The target is UPF0102 protein ESZ91_05785, from Bacillota: MRNSPQDLHKKILGEQGERLARKYLVKAGYKIVKTNYRTPAGEADIVAKEGATLVFIEVKTRTGDSYGSGADAVDGQKRRRYVKIAQFYLLREKISDTDVRFDVIEVQNGQIRHIISAFGA

The starting antibody Fv, numbered sequentially along each chain: VH: QVQLVQSGAEVKKPGSSVKVSCKASGGDFILLRAHWVRQAPGQGLEYLGYILAIIDKTNYNEKFKGRVTITADKSTSTAYMELSSLRSEDTAVYYCARKAPESKYGYFDYWGQGTMVTVSS VL: DVVMTQSPLSLPVTLGQPASISCRSSQSLVDSDGDTSLYWFQQRPGQSPRRLIYKVSNRASGVPDRFSGSGSGTDFTLKISRVEAEDVGVYYCMQFIQNSATFGQGTKLEIK

Structure prediction before any mutation:
């Protein structure tokens, strides 16, 4: 079964957005550790380090003036999912002490908006 | 904004234990690492230890090792500090505090209101 | 362990005049990245501590620019350029270089 043209287009844009996000992060001094990190609780698009801080990053690719996805970046269910993804990573990698941060990167028309520490104040 | 809210004052007898709670509330904040500090009346600040709540990893000030237990409940964003074998010199205000997750140097950007623990016969 | 020593322990100041508080550590506070893990906190009467300065000289959000920090190695200073009535309280330096905090004894600032 082939995906619809709209499904394939969305996948290509998502992959382009993630490449731009990774390039941005490397230029900003981050070390990319994992991409498309999958766990039973869900997937983190990018796992990176900023110094000693482990950063779990969601990449959101937006087309035109579409609404919603950036504004709905964090809710209670999404926060719990990201916490579980981070727990899995720390336990599996046997990391005993590190700081953890959750960021969002929005990519729109080749432009990056990096929302550092998207959870909380 | 984000607040750290602690449980109410306690009066305890020597030899007993006390358990103080610290809950992160307001905003989208998740308590990932919690620190405990105490202050005896008219005295300075004394560090007790921390928990990395995401994986339940603790580190205690050696002075209190064996008497202090720090735990956390990630589902409620609540940390707990229990001090056993209480003596009169444990009379103090007990504070929780956090490290800002976006900064290596984020100690201690938020403090709880403090919990007075009085140990007397 | 790292010992933090403050002076003076009591600091009466005339309103509008400068104040200076010294903090000395028993060992270097420079970490493996070359940064110095030195903080200043203010505790007003009846309140929880409030962070003033992080990494020696960086003011925390909402802290007035009359507060400044300086120093290197083992010797550090907090300065208030013009003391205001709201500055009354106890000031603590702190280090966090070995997964444990150590505080200075505190300096009580009063308006005379």
């Amino acid at each position: 079964m082939r995906n619809s043209p709209q499904d394939l287009h969305k996948k290509i844009l998502g992959e382009q957005g993630e490449r731009l996000a990774r390039k941005y992060l490397v230029k900003a001094g981050y070390k990319i550790v994992k991409t498309n990190y999958r766990t039973p609780a869900g997937e983190a698009d990018i796992v990176a380090k900023e110094g000693a801080t482990l950063v779990f990053i969601e990449v959101k690719t937006r087309t035109g003036d579409s609404y919603g996805s950036g504004a709905d970046a964090v809710d209670g269910q999404k926060r719990r999912r990201y916490v579980k993804i981070a727990q899995f990573y720390l336990l599996r990698e046997k990391i005993s002490d590190t700081d953890v941060r959750f960021d969002v990167i929005e990519v729109q028309n080749g432009q990056i908006r990096h929302i550092i520490s998207a959870f909380g104040a | 904004q984000v607040q750290l809210v602690q449980s109410g004052a306690e009066v305890k007898k020597p030899g007993s234990s006390v358990k103080v709670s610290c809950k992160a509330s307001g905003g989208d904040f998740i308590l990932l690492r919690a620190h405990w500090v105490r202050q005896a009346p008219g005295q300075g600040l004394e560090y007790l230890g921390y928990i990395l709540a995401i994986i339940d990893k603790t580190n205690y000030n050696e002075k209190f090792k064996g008497r202090v237990t720090i735990t956390a409940d990630k589902s409620t964003s609540t940390a707990y500090m229990e001090l056993s074998s209480l003596r009169s010199e444990d009379t103090a205000v007990y504070y929780c505090a956090r490290k800002a997750p976006e900064s290596k140097y984020g100690y201690f950007d938020y403090w709880g209101q403090g919990t007075m623990v009085t140990v007397s016969s | 362990d790292v010992v933090m020593t403050q002076s003076p322990l009591s600091l009466p100041v005339t309103l509008g005049q400068p104040a200076s508080i010294s903090c000395r550590s028993s060992q270097s506070l420079v970490d493996s990245d070359g940064d110095t893990s030195l903080y200043w906190f203010q505790q007003r009467p009846g309140q929880s501590p409030r962070r003033l300065i992080y990494k020696v000289s960086n003011r925390a959000s909402g802290v007035p620019d009359r507060f400044s920090g300086s120093g290197s190695g083992t010797d550090f200073t907090l300065k208030i350029s013009r003391v205001e009535a709201e500055d009354v309280g106890v000031y603590y330096c702190m280090q966090f270089i070995q997964n444990s905090a150590t505080f200075g004894q505190g300096t009580k600032l009063e308006i005379k």

Every structure and binding effect described here is predicted by computation, and none is measured.

Heavy I54 rests against target V83, Q87 and V100, and its backbone hydrogen-bonds to Q87. Does heavy I54V impair binding? Yes, predicted binding is impaired. No reliable pose emerges, but valine is one carbon smaller and probably fills this largely nonpolar patch less well.

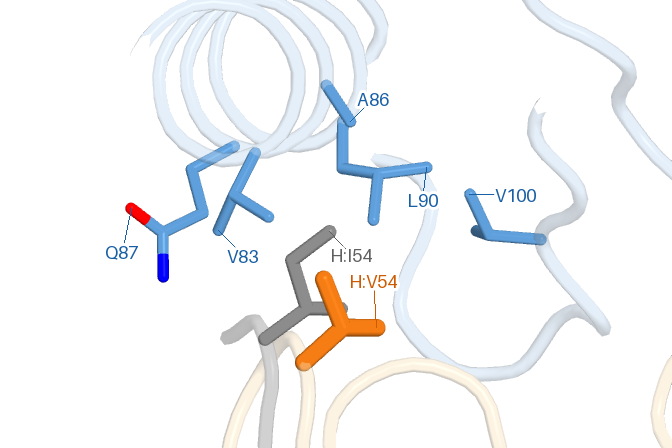
Heavy I54V near target V83, Q87 and V100, with the old side chain gray, the new one orange and target residues blue. Only one of the repeated predictions is pictured each time, with dashes for its possible hydrogen bonds; only those that persist from model to model count as bonds in the text.

In what direction, if any, would heavy I54Y, at that same patch, move binding? Sharply downward, the prediction says. The variant has no dependable pose to inspect, though we can infer that a bulky ring with a polar tip fits poorly where isoleucine sits.

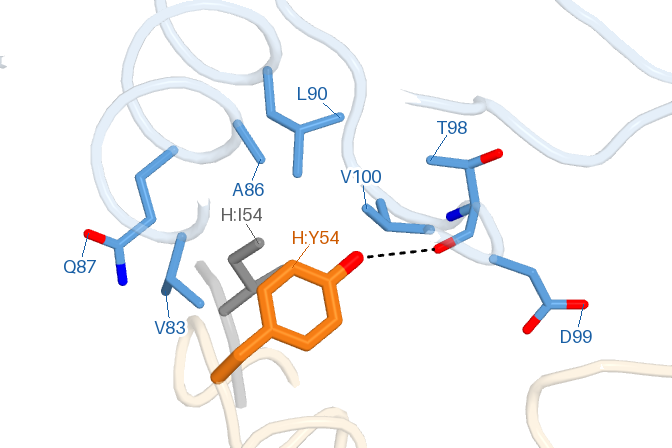
Heavy I54Y beside target V83, Q87, L90 and V100.

Heavy R33 forms salt bridges with target D97 and D99 and hydrogen-bonds to the T98 backbone, while heavy P101 grazes target T53, R101 and S117. Is heavy R33Q/P101G predicted to improve on the working design? No, it is a long step backward, with no trustworthy pose. Glutamine gives up the charge facing two aspartates, and glycine may loosen CDR-H3. Either swap could be responsible.

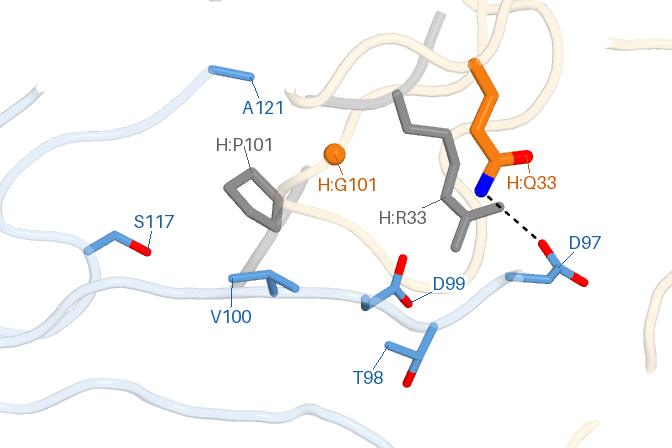
Heavy R33Q/P101G with target D97, T98, D99 and S117.

Heavy Y50 hydrogen-bonds to target D97, and heavy I54 covers the patch at target V83. True or false: heavy Y50F/I54V would cost some binding. True, much predicted binding is lost, and the pose is uncertain. The loss exceeds that of I54V alone, suggesting that the tyrosine hydroxyl contributes.

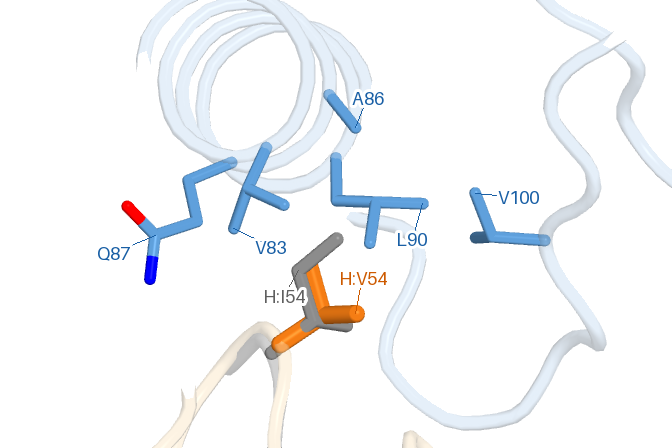
The heavy I54V swap among target V83, A86, Q87, L90 and V100.

Heavy L52 only brushes target D97 and T98. Does heavy L52T impair binding? Yes, computed binding falls, and the binder cannot be placed reliably. Such light contacts do not explain the loss, but perhaps leucine helps shape CDR-H2.

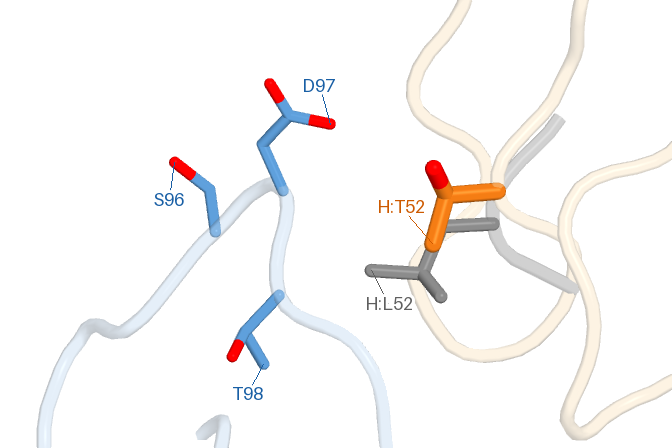
Heavy L52T next to target S96, D97 and T98.

Now take heavy L52T/I54L, which alters both that light contact and the packing against target V83, Q87 and V100. Which way does binding move? Downward in the model, again without a clear pose. L52T is harmful by itself, so we learn only that leucine at heavy 54 does not rescue it.

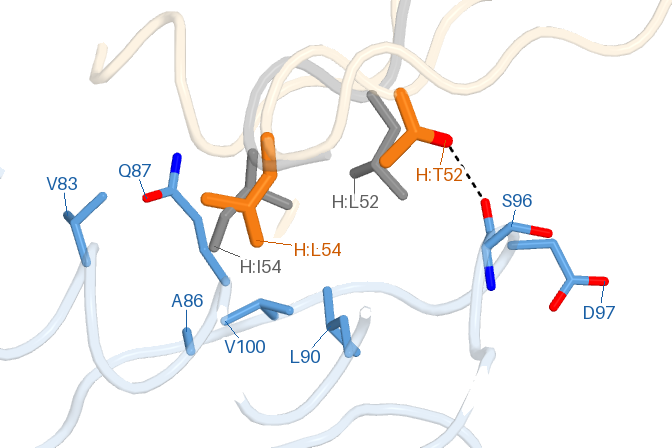
Heavy L52T/I54L with target V83, Q87, S96 and D97.

Heavy I30 lightly touches target R79, as heavy E102 does target R101 and I116. Would you expect heavy I30D/E102Y to be an improvement? It is predicted to be a large step backward, and its pose is unresolved. The sparse contacts offer little explanation, and we cannot separate adding a charge in one loop from removing one in another.

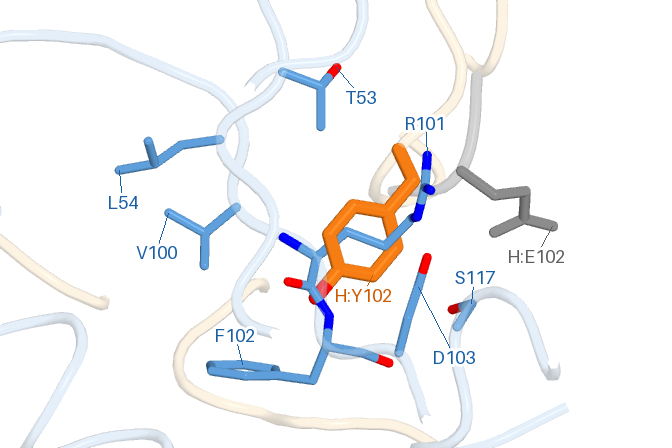
Heavy E102Y, overlaid on the working design's pose, near target T53, R101 and S117.

Heavy D28 makes a salt bridge with target R79, and light N99 skims target D97. True or false: heavy D28H with light N99H would cost binding. False; predicted binding stays about level, and neither swap is kept. Heavy H28 just reaches target G120 and A121, light H99 packs against and hydrogen-bonds to target D97, and heavy I54 loses target V100. Gains and losses may cancel.

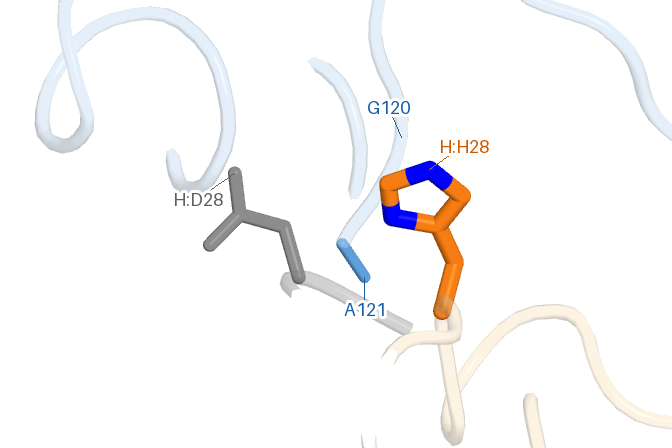
Heavy D28H near target G120 and A121, with the earlier binder overlaid on the new pose.

Return to heavy R33 and its salt bridges to target D97 and D99. Does heavy R33I impair binding? Yes, severely in the prediction, which yields no convincing pose. This swap stands alone, so the position itself matters, probably because a hydrocarbon side chain offers the acidic loop neither charge nor hydrogen bonds.

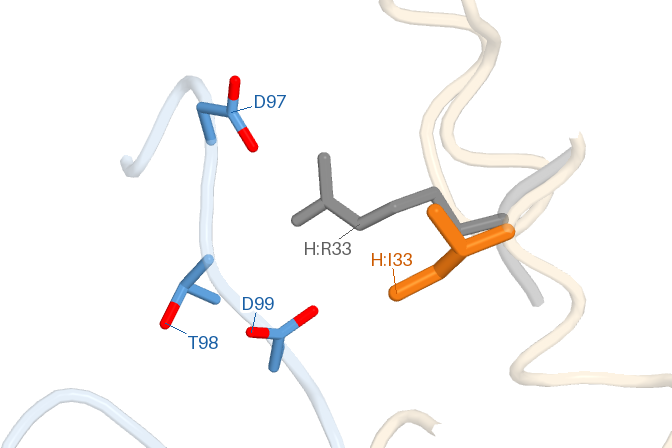
Heavy R33I, overlaid on the working design's pose, with target D97, T98 and D99.

Heavy K99 lies against target D99 and pairs with its charge. Where would heavy R33I/K99R, changing both partners of that aspartate, take binding? Downward, although the predicted drop is smaller than for R33I alone. The new arginine may partly compensate, but there is no firm pose in which to check.

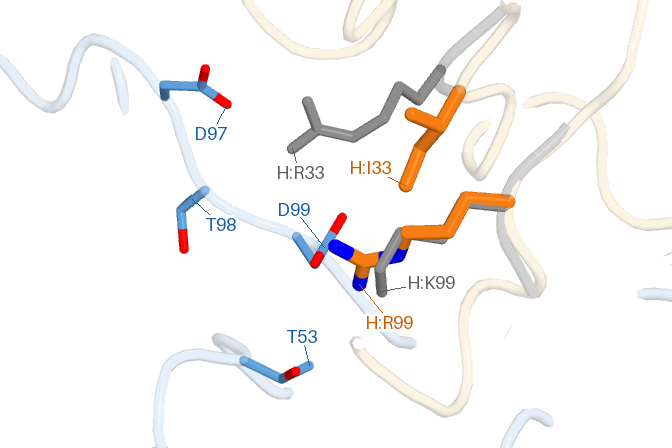
Heavy R33I/K99R, overlaid on the working design's pose, with target T53, D97 and D99.

Heavy D28G removes the side chain that pairs with target R79. Is it predicted to be an improvement? Yes, and it becomes the working design. The pose shifts: heavy G28 grazes target G120, heavy L31 settles against target V100, and heavy K57 meets target D97. Glycine's small size or flexibility may let CDR-H1 seat better. As the D28H variant also suggests, the salt bridge seems dispensable.

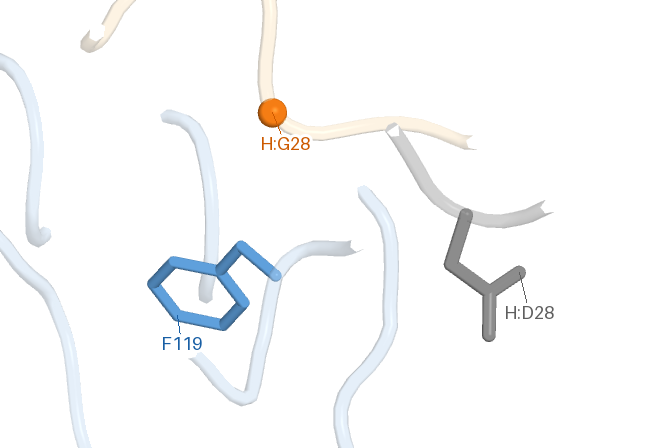
Heavy D28G near target F119, with the earlier binder overlaid on the new pose.

Target D97 receives a hydrogen bond from heavy Y50 and a glancing touch from light N99. True or false: heavy Y50K with light N99H would cost binding. True, modelled binding drops, so the working design stands. Heavy K50 forms a salt bridge with D97, light H99 packs against it and hydrogen-bonds to it, and heavy R33 regains a bond to the target T98 backbone. Heavy K57, however, loses D97. Since N99H appeared in a neutral variant, suspicion falls on losing the tyrosine, though nothing isolates it.

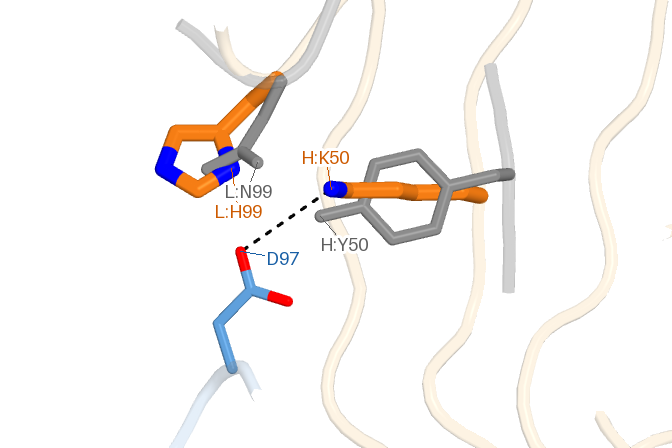
Heavy Y50K and light N99H around target D97.

Neither heavy A34 nor light S32 keeps any steady contact with the target. Does heavy A34M with light S32D impair binding? No, predicted binding improves greatly, and both swaps join the working design. Neither new residue touches the target consistently, yet the pose shifts. Heavy L31 gains a backbone-to-backbone hydrogen bond with target V100 and packs against target A121, while heavy L32 meets target D99. Heavy I30 leaves target V83, and heavy R33 and Y50 give up their bonds to target D97. The effect is probably indirect, through loop shape or orientation, and neither swap can take sole credit.

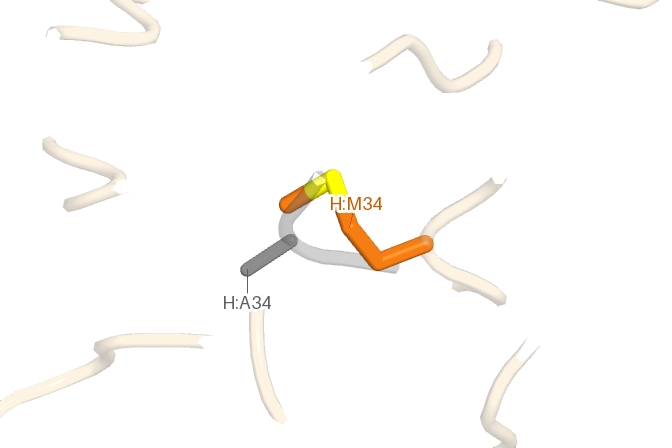
Heavy A34M, with no target residue near enough to draw.

Heavy R33 now lies along target T98 and D99, hydrogen-bonding to both and forming a salt bridge with D99. In what direction would heavy R33S move binding? Steeply downward, by prediction. Serine keeps the backbone bond to D99 and adds a side-chain one, and heavy K99 gains a salt bridge there. But the T98 contacts vanish, and heavy L52 loses target S96. Arginine's reach and charge together seem to be what serine, isoleucine and glutamine lack.

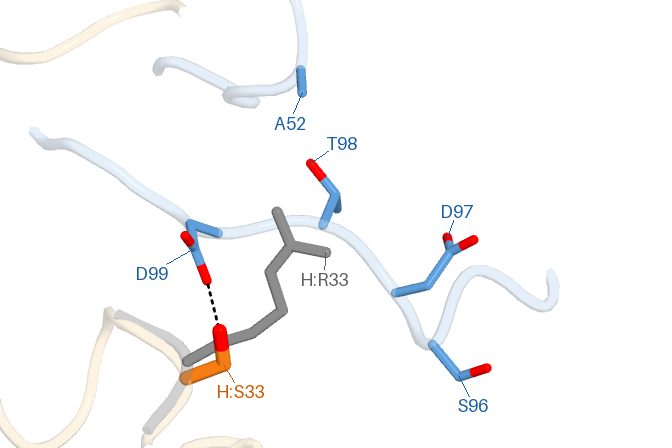
Heavy R33S with target S96, D97, T98 and D99.

Light N99 now rests against target D97. Is light N99S predicted to improve on the working design? No, the two are roughly equal, and the swap is not kept. The shorter serine hardly reaches D97, which suggests that this contact contributes little.

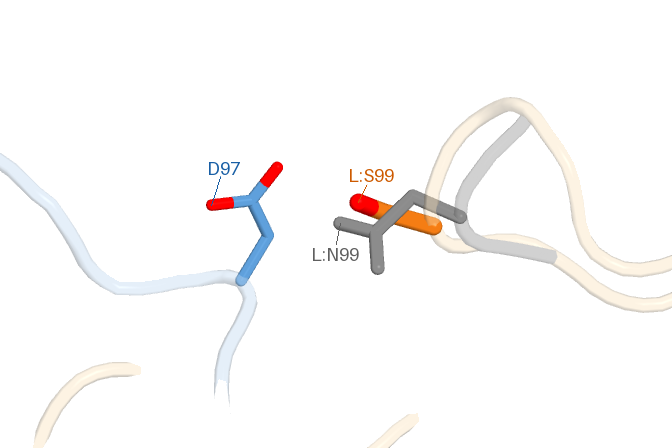
Light N99S beside target D97.

The best design overall carries heavy D28G/A34M and light S32D, and is predicted to bind far better than the start, with a confidently modelled interface: VH: QVQLVQSGAEVKKPGSSVKVSCKASGGGFILLRMHWVRQAPGQGLEYLGYILAIIDKTNYNEKFKGRVTITADKSTSTAYMELSSLRSEDTAVYYCARKAPESKYGYFDYWGQGTMVTVSS VL: DVVMTQSPLSLPVTLGQPASISCRSSQSLVDDDGDTSLYWFQQRPGQSPRRLIYKVSNRASGVPDRFSGSGSGTDFTLKISRVEAEDVGVYYCMQFIQNSATFGQGTKLEIK

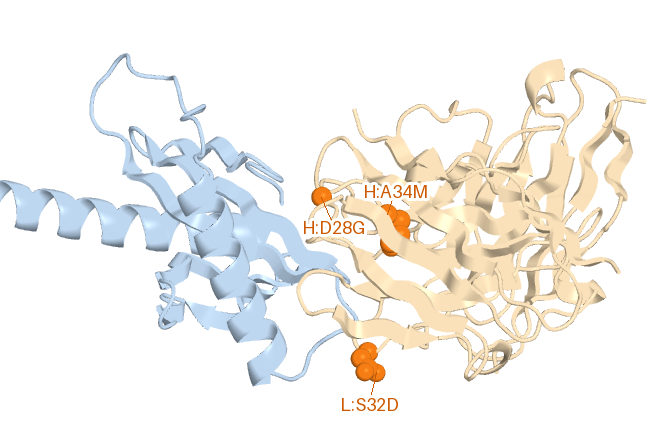
The whole final complex, with the target pale blue, the binder pale orange and side chains that differ from the start as orange spheres.

So what does this target want from a binder? The predictions favor a long, positive arginine at heavy 33, lying along target T98 and D99. They favor aliphatic side chains on the target helix: heavy I54 against V83, A86, Q87 and L90, with heavy I55 extending to L91. In the favored pose, heavy I30 and L31 pair their backbones with target A121 and V100, respectively, and L31 also packs against target F102. Tyrosine suits heavy 50, where it hydrogen-bonds to the target S96 backbone, and leucine suits heavy 52 beside it. Heavy K104, heavy Y105 and light D33 meet target E50, G51 and K49, respectively, though no swap tests them.

The predictions also favor glycine at heavy 28 and the pairing of heavy M34 with light D32, apparently for how they seat the loops, while light 99 seems tolerant. They argue against an uncharged residue at heavy 33, a smaller or aromatic one at heavy 54, threonine at heavy 52, and trading heavy Y50 for a salt bridge to target D97.